How does a binder grip a site where acidic side chains surround greasy helical patches, and a neighbouring strand offers backbone groups that must trade water for new partners? That is the problem posed by a DUF3194 domain-containing protein from Methanosphaera, approached here with a 93-residue minibinder. All structures and outcomes below are computed predictions, plausible but untested by experiment.

Target sequence: MKALTEEEIDQIIDLAYNTAEETILKNMNKKDFEDINIQINLDSLENGFDIDIDISLDSDMPLDDDLSEKAVENSLKAIDEYIEKRNASTDD

Starting binder: PPPRPLRVPEETRRRILAEAAARGEIAINDQPFIAGGFFDDLEARRILNRHWNLEARRFARERPGGIPAANLILSREDNLEFLRRLFDAAERQ

Modelled complex:
């Protein structure tokens, strides 16, 4: 695939953040957490990109063991869909 | 009518800037608002965290050599500039 533009990178980061936050807050309120930290690092490569999504959650209430993993999974899935649409419409 | 309240209150900004000025050099990923427990204004911290992801990357791209944001170490002067841009970005939403 071709290298991402800066605008595409911004869109991917925003998409990842919004999707992760939506997953975390689907069944809980932001006030239920002592901390919600979503950190997204994207490195653009000549033939693609690397993305690292690190989510830290802190709550006095019980959290599902896999809530942060699910949030990362949903964000990566949304990014895959973005990339599929991009590749389908990209001219070489 | 009175001006609307800042999304990141002035007191919170002042605390963050004072911490940055006292620290000197910092990795861009070590900002006080990313490490939980810096201050108890959780909404302001969440807003800053949301905007940090984009602004950190933009700031890093402007540096000579194209250093990835995850590896960028800021002088005190550059960190203060970055934080002010971050506060401005938070208000534009």
């Amino acid at each position: 695939m071709k290298a991402l533009t800066e605008e595409e990178i911004d869109q991917i980061i925003d998409l990842a953040y919004n999707t992760a936050e939506e997953t975390i807050l689907k069944n809980m309120n932001k006030k239920d957490f002592e901390d919600i930290n979503i950190q997204i690092n994207l490195d653009s490569l000549e033939n693609g990109f690397d993305i690292d999504i690190d989510i830290s959650l802190d709550s006095d209430m019980p959290l599902d063991d896999d809530l942060s993993e699910k949030a990362v999974e949903n964000s990566l899935k949304a990014i895959d869909e973005y990339i599929e649409k991009r590749n389908a419409s990209t001219d070489d | 009518p009175p001006p609307r309240p800042l999304r990141v209150p002035e007191e919170t900004r002042r605390r963050i800037l004072a911490e940055a000025a006292a620290r000197g050099e910092i990795a861009i990923n070590d900002q006080p608002f990313i490490a939980g427990g810096f201050f108890d204004d959780l909404e302001a911290r969440r807003i800053l965290n949301r905007h940090w992801n984009l602004e950190a990357r933009r700031f890093a791209r402007e540096r000579p050599g194209g250093i990835p944001a995850a590896n960028l170490i800021l002088s005190r002067e550059d960190n203060l500039e970055f934080l002010r841009r971050l506060f401005d970005a938070a208000e534009r939403q």

Substitutions are always in the binder. Each round is compared with the incumbent, the best design so far, and only an improvement is carried forward.

Is p.Asn53Met with p.Leu54Tyr good or bad news for binding? Binder Asn53 hydrogen-bonds to the backbone of target Ile38 and Ile40, while Leu54 rests against target Asp10 and Ile13. Bad news: predicted binding suffers, and the pair is dropped. No reliable binding arrangement emerges. Methionine cannot reproduce the amide's hydrogen bonds, though tyrosine's bulk could also be responsible.

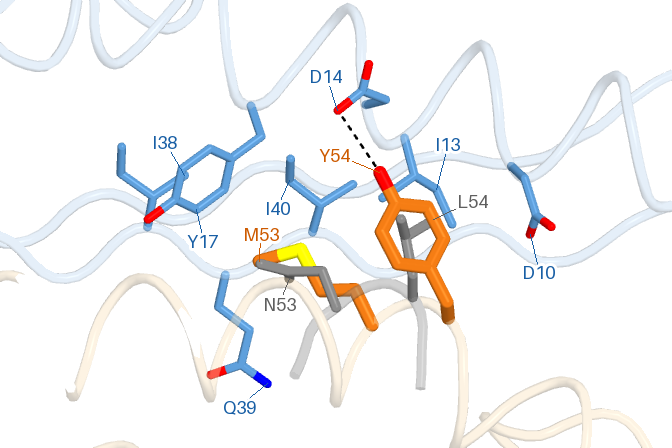
The p.Asn53Met and p.Leu54Tyr sites near target Asp10, Ile13, Ile38 and Ile40, with old side chains gray, new ones orange and target residues blue. In every panel, a dashed line is a polar contact in that particular model; the description keeps to bonds found in a majority of the models.

Which direction does binding move with p.Pro32Phe? Pro32, in the binder's second helix, has no lasting target contact. Predicted binding moves upward, and Phe32 joins the incumbent. It makes no lasting contact either, so the gain may come from removing a proline that strains the helix.

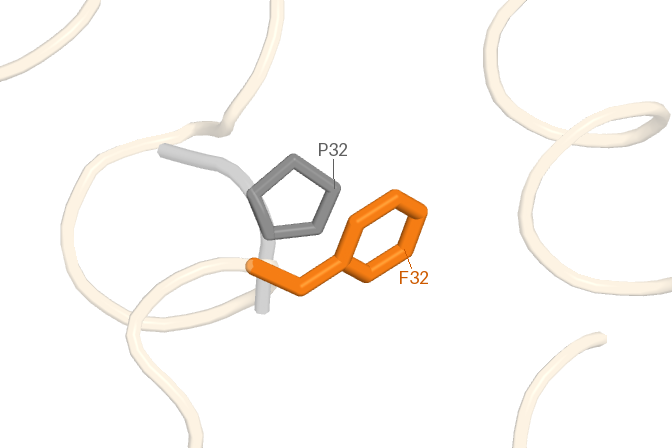
The p.Pro32Phe site, with no target residue close enough to draw.

Does p.Leu54Ile strengthen binding? Leu54, in the binder's third helix, leans on target Ile13. No, predicted binding stays about the same, and leucine remains. Isoleucine touches the same residue, suggesting that either isomer can cover this hydrophobic spot.

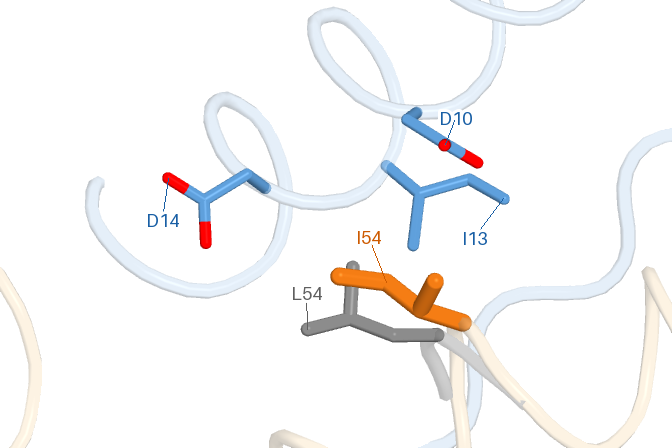
The p.Leu54Ile site beside target Asp10, Ile13 and Asp14.

Does p.Arg45Asn retain, exceed or fall short of the incumbent's binding? Arg45, in the third helix, forms a salt bridge with target Asp35 and a hydrogen bond to the backbone of target Glu34. Predicted binding falls far short, so arginine stays. The variant cannot be placed with confidence, plausibly because asparagine has neither the charge nor the reach for these links.

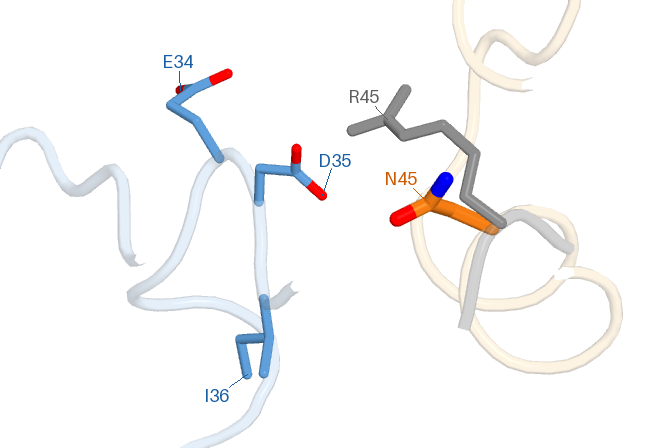
The p.Arg45Asn variant overlaid on the earlier pose, near target Glu34, Asp35 and Ile36.

How does p.Gln31Ala with p.Leu54Ile stack up against the incumbent? Gln31, in the second helix, grazes target Asn37, and Leu54 meets target Ile13. The pair falls behind in predicted binding and is discarded. Neither new residue keeps a steady contact. Since Ile54 alone is neutral, suspicion falls on Ala31 or the combination.

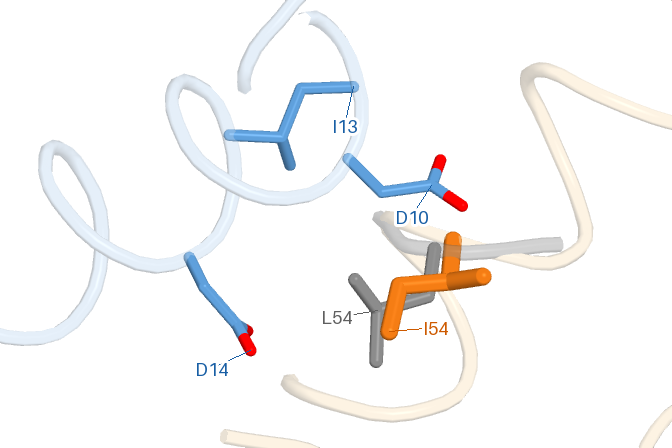
The p.Leu54Ile site with target Asp10, Ile13 and Asp14.

What happens when the binder carries p.Arg58His? Arg58, in the third helix, forms a salt bridge with target Asp10. Modelled binding deteriorates sharply, and the incumbent stands. No dependable complex emerges. Losing the charge pair may contribute, although this result alone cannot show that arginine is required.

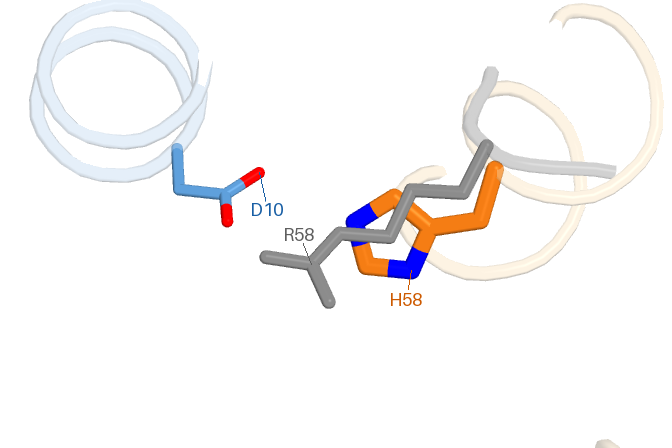
The p.Arg58His variant overlaid on the earlier pose, beside target Asp10.

Is p.Ile47Glu with p.Arg58His good or bad news? Ile47, also in the third helix, has no steady target partner, while Arg58 pairs with target Asp10. Good news: predicted binding rises, and both substitutions are kept. His58 hydrogen-bonds to Asp10, and binder Asn29 gains hydrogen bonds to target Gln39 and Asn41. Glu47 evidently changes how His58 is tolerated, but it makes no steady target contact, so the contacts leave the reversal unexplained.

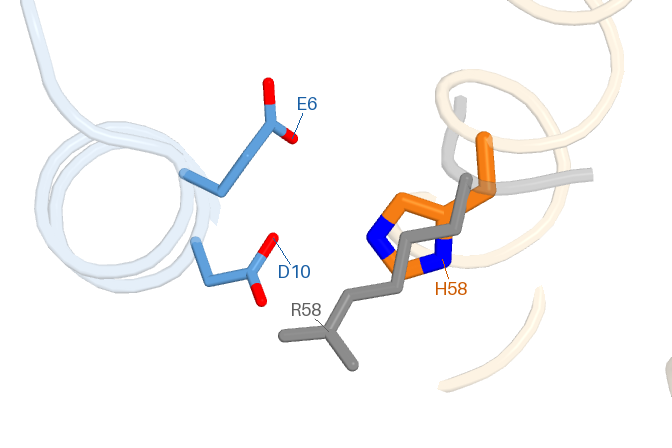
The p.Arg58His site with target Glu6 and Asp10.

Which way does binding move with p.Asn49Leu? Asn49, midway along the third helix, touches target Tyr17 and hydrogen-bonds to the backbone of target Ile38. Predicted binding moves steeply downward, so asparagine stays. The variant's placement is uncertain. Leucine is similar in size but nonpolar, and probably leaves that backbone without a partner.

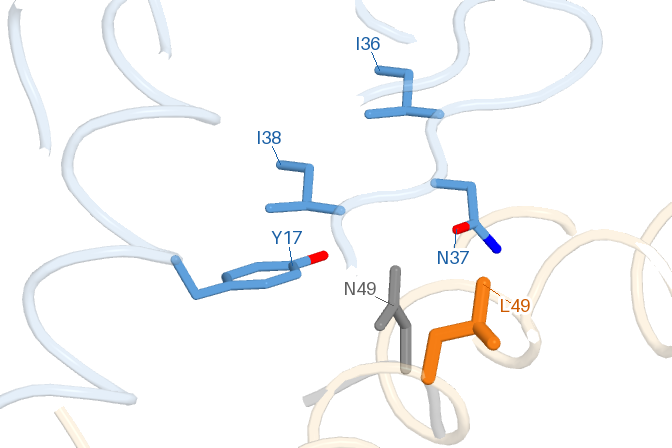
The p.Asn49Leu variant overlaid on the earlier pose, near target Tyr17 and Ile38.

Does p.Leu42Arg with p.Arg45Lys strengthen binding? Binder Leu42, early in the third helix, brushes target Phe33 and Glu34, and Arg45 pairs with target Asp35. No, computed binding gets much weaker, and neither is kept. The model finds no convincing fit. Lysine may lack arginine's hydrogen-bonding geometry, or Arg42 may be repelled by target Lys30.

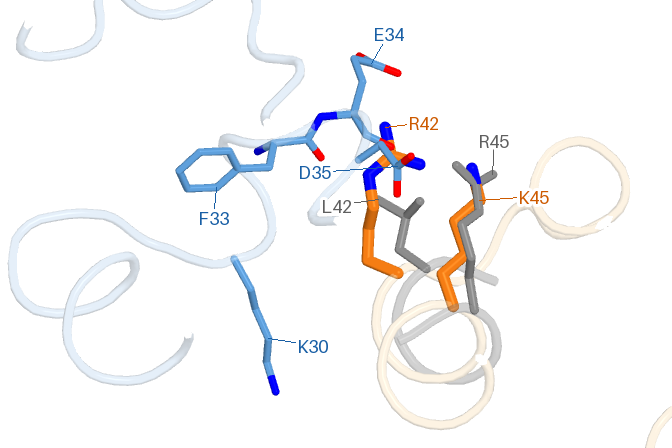
The p.Leu42Arg and p.Arg45Lys variant overlaid on the earlier pose, near target Lys30, Phe33, Glu34 and Asp35.

Does p.Asn29Gln with p.Ala69Pro retain, exceed or fall short of the incumbent's binding? Asn29, in the second helix, hydrogen-bonds to target Gln39 and Asn41, and loop residue Ala69 touches that same Asn41. The pair falls short in the prediction and is dropped. Gln29 keeps the backbone bond with Gln39 but loses the bond to Asn41, while Pro69 only skims target Asn41 and Leu42. Either change could loosen the hold on this strand.

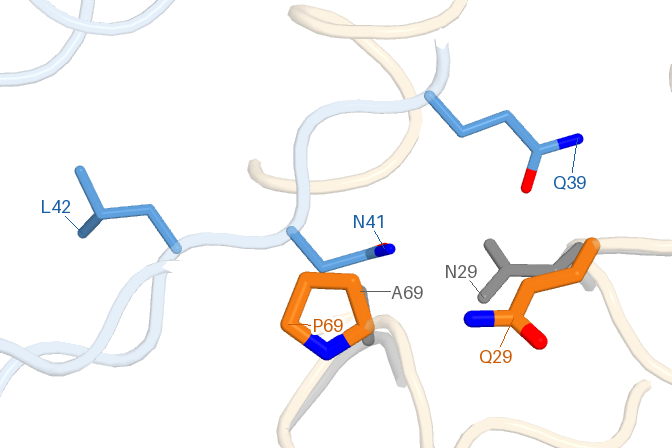
The p.Asn29Gln and p.Ala69Pro sites with target Gln39, Asn41 and Leu42.

How does p.Arg57Tyr compare with the incumbent? Arg57, late in the third helix, forms a salt bridge with target Glu6 and lies against target Ile9 and Ile13. The variant comes out ahead in predicted binding and becomes the incumbent. Tyr57 keeps both isoleucine contacts and adds target Leu42, while binder His58 gains a hydrogen bond to Glu6. An aromatic ring probably suits this hydrophobic patch better than a charged group.

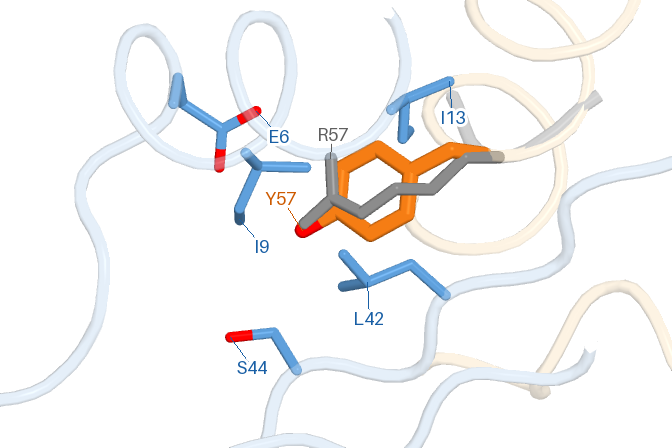
The p.Arg57Tyr site among target Glu6, Ile9, Ile13 and Leu42.

What happens with p.Arg46His and p.Tyr57Lys together? Arg46, in the third helix, has a backbone hydrogen bond with target Tyr17 and a salt bridge with target Glu21, but sits near the positive target Lys30. Tyr57 covers target Ile9, Ile13 and Leu42. Predicted binding deteriorates greatly, and both are rejected. No trustworthy arrangement appears. Lysine probably covers the patch poorly, though His46 may share the blame.

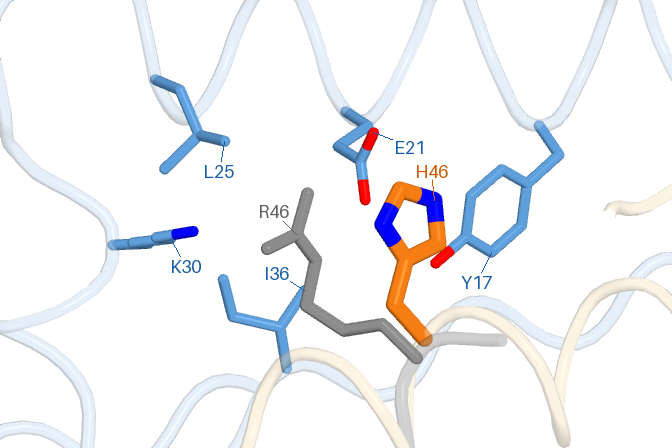
The p.Arg46His site overlaid on the earlier pose, near target Tyr17, Glu21 and Lys30.

Is p.Arg46Thr with p.Asn53Leu good or bad news? Arg46 engages target Tyr17 and Glu21, while Asn53 bonds to the backbone of target Ile38 and Ile40. Bad news: modelled binding suffers badly, and the incumbent holds. The variant has no reliable docking position. Both rounds that remove Asn53 lose ground, which hints that its amide matters, but neither isolates it.

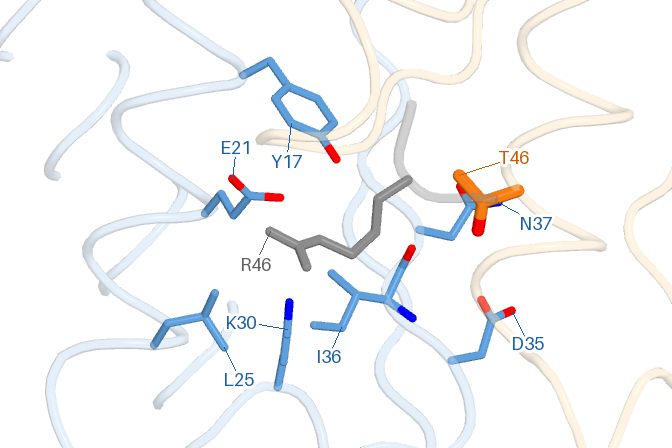
The p.Arg46Thr site overlaid on the earlier pose, near target Tyr17, Glu21, Lys30 and Ile36.

Which direction does binding take with p.Pro1Ser and p.Glu43Asp? Pro1, at the binder's tip, has a backbone hydrogen bond with target Asn18, and Glu43, in the third helix, forms a salt bridge with target Lys30. Predicted binding moves upward, and both are carried forward. Ser1 and Asp43 keep those same interactions, so the contacts neither explain the gain nor assign the credit.

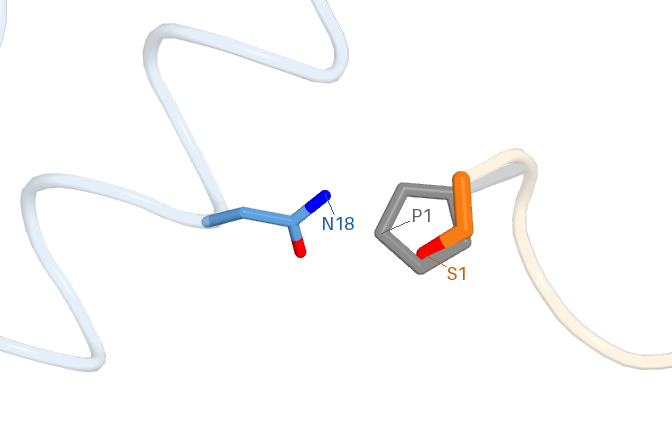
The p.Pro1Ser site beside target Asn18.

Does p.Ala44Glu strengthen binding? Ala44 sits in the third helix without a steady target contact. No, computed binding stays about the same, and alanine remains. Glu44 also finds no partner, which probably explains why the added charge matters little.

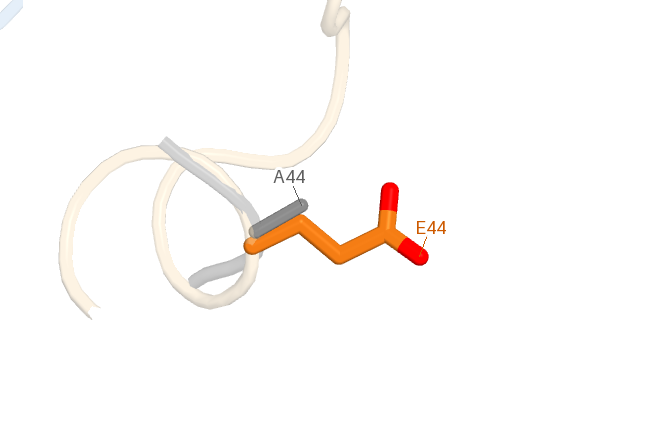
The p.Ala44Glu site, with no target residue near enough to show.

Does p.Ala27Pro retain, exceed or fall short of the incumbent's binding? Ala27 lies in a binder loop with no lasting target contact. The variant retains the predicted binding and is not adopted. Pro27 is equally uninvolved, and the loop seems to tolerate its rigidity.

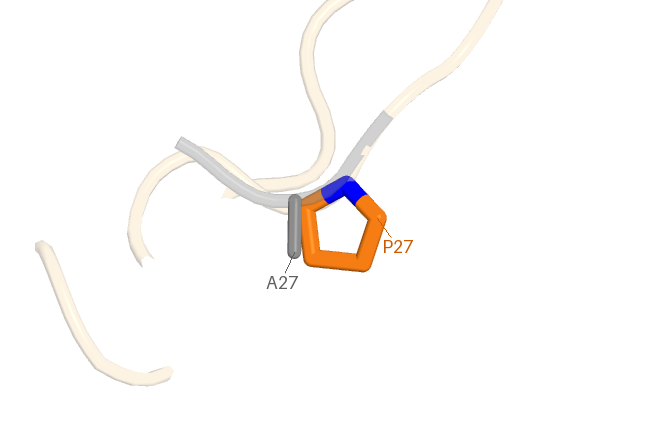
The p.Ala27Pro site, with no target residue within drawing range.

How does p.Arg50Val measure up against the incumbent? Arg50, in the third helix, lies against target Tyr17 and hydrogen-bonds to target Asn18. The variant lands far behind in predicted binding, so arginine stays. Val50 still touches Tyr17 but cannot bond to Asn18, and binder Ser1 and Arg46 lose their backbone bonds to the target. A long polar side chain probably helps seat this whole region.

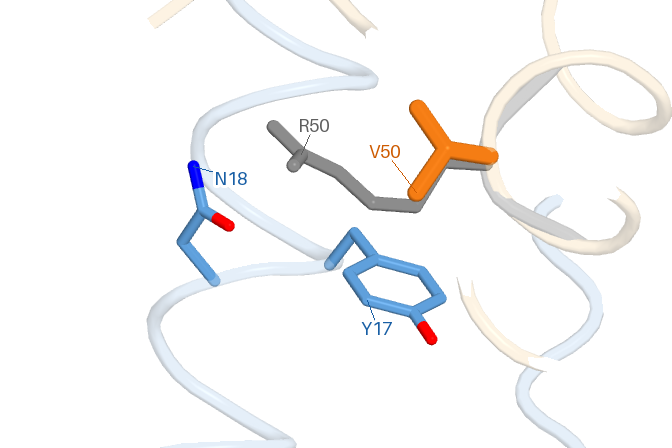
The p.Arg50Val site with target Tyr17 and Asn18.

What happens to binding with p.Phe32His? In the present incumbent, Phe32 rests against target Asn37. Binding is expected to stay level, and phenylalanine is kept. His32 hydrogen-bonds to target Gln39 instead, apparently exchanging one modest contact for another.

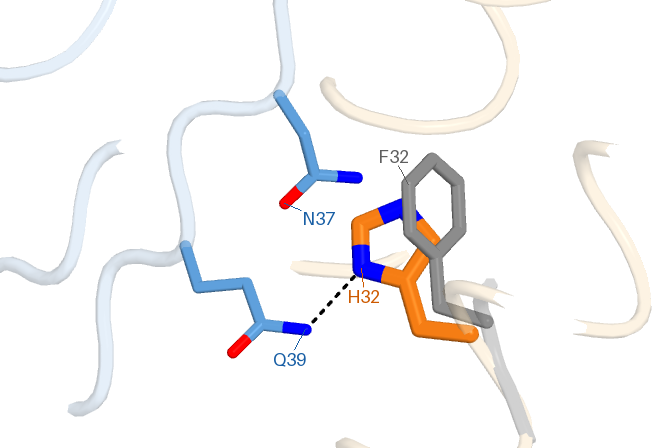
The p.Phe32His site with target Asn37 and Gln39.

Is p.Arg46Met with p.Leu54Ile good or bad news? Arg46 bonds to target Tyr17 and Glu21 close to target Lys30, while Leu54 touches target Asp10 and Ile13. Good news: predicted binding rises, and both are adopted. Met46 keeps the backbone bond with Tyr17 and nestles against target Glu21, Lys30 and Ile36. Binder Arg50 takes over the Glu21 salt bridge, and Ile54 touches Ile13. Methionine plausibly removes charge repulsion while keeping a reach that histidine and threonine lack. Ile54 is neutral alone in an earlier design, but its share here is unknown.

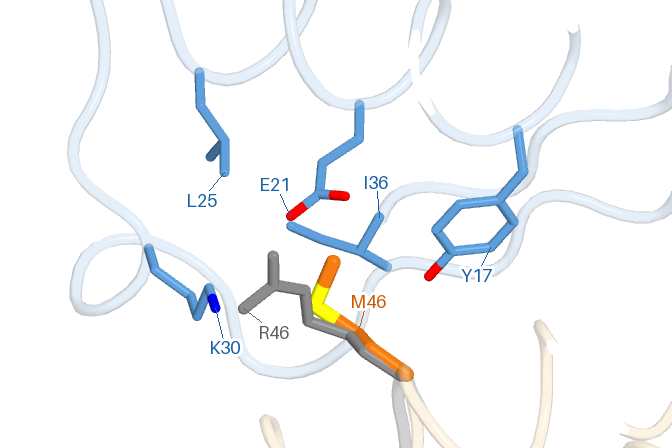
The p.Arg46Met site among target Tyr17, Glu21, Lys30 and Ile36.

That variant is the best overall, with a confidently modelled interface and predicted binding far better than the start. It carries p.Pro1Ser, p.Pro32Phe, p.Glu43Asp, p.Arg46Met, p.Ile47Glu, p.Leu54Ile, p.Arg57Tyr and p.Arg58His.

Final binder: SPPRPLRVPEETRRRILAEAAARGEIAINDQFFIAGGFFDDLDARMELNRHWNIEAYHFARERPGGIPAANLILSREDNLEFLRRLFDAAERQ

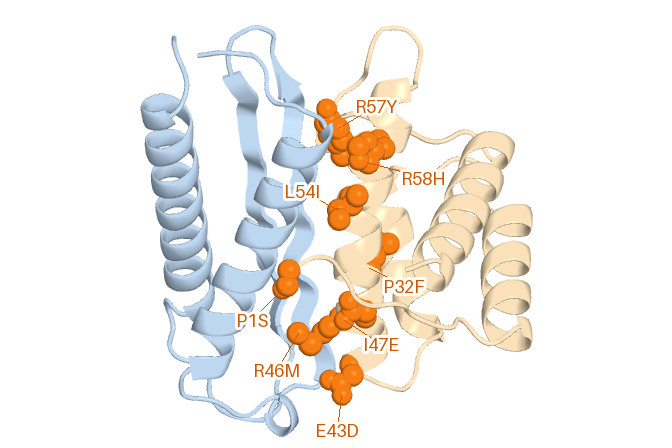
The whole final complex, with the target pale blue, the binder pale orange and side chains that differ from the start as orange spheres.

What does this target want from a binder? The predictions favor an interface carried by the binder's third helix. Along the target's strand, they favor asparagines at binder positions 49 and 53 to hydrogen-bond with the backbone, and arginine at 45 to pair with target Asp35. Binder Asn29 adds support from the second helix.

Against the target's helices, they favor arginine at 50 for target Tyr17, Asn18 and Glu21, an acid at 43 for target Lys30, and a long uncharged side chain at 46. The patch around target Ile13 suits leucine or isoleucine at 54 and an aromatic ring at 57. Binder His58 is favored only in the company of Glu47.

The predictions argue against making the backbone-binding amides hydrophobic, shortening the arginines at 45 and 50, or returning a positive charge to position 57.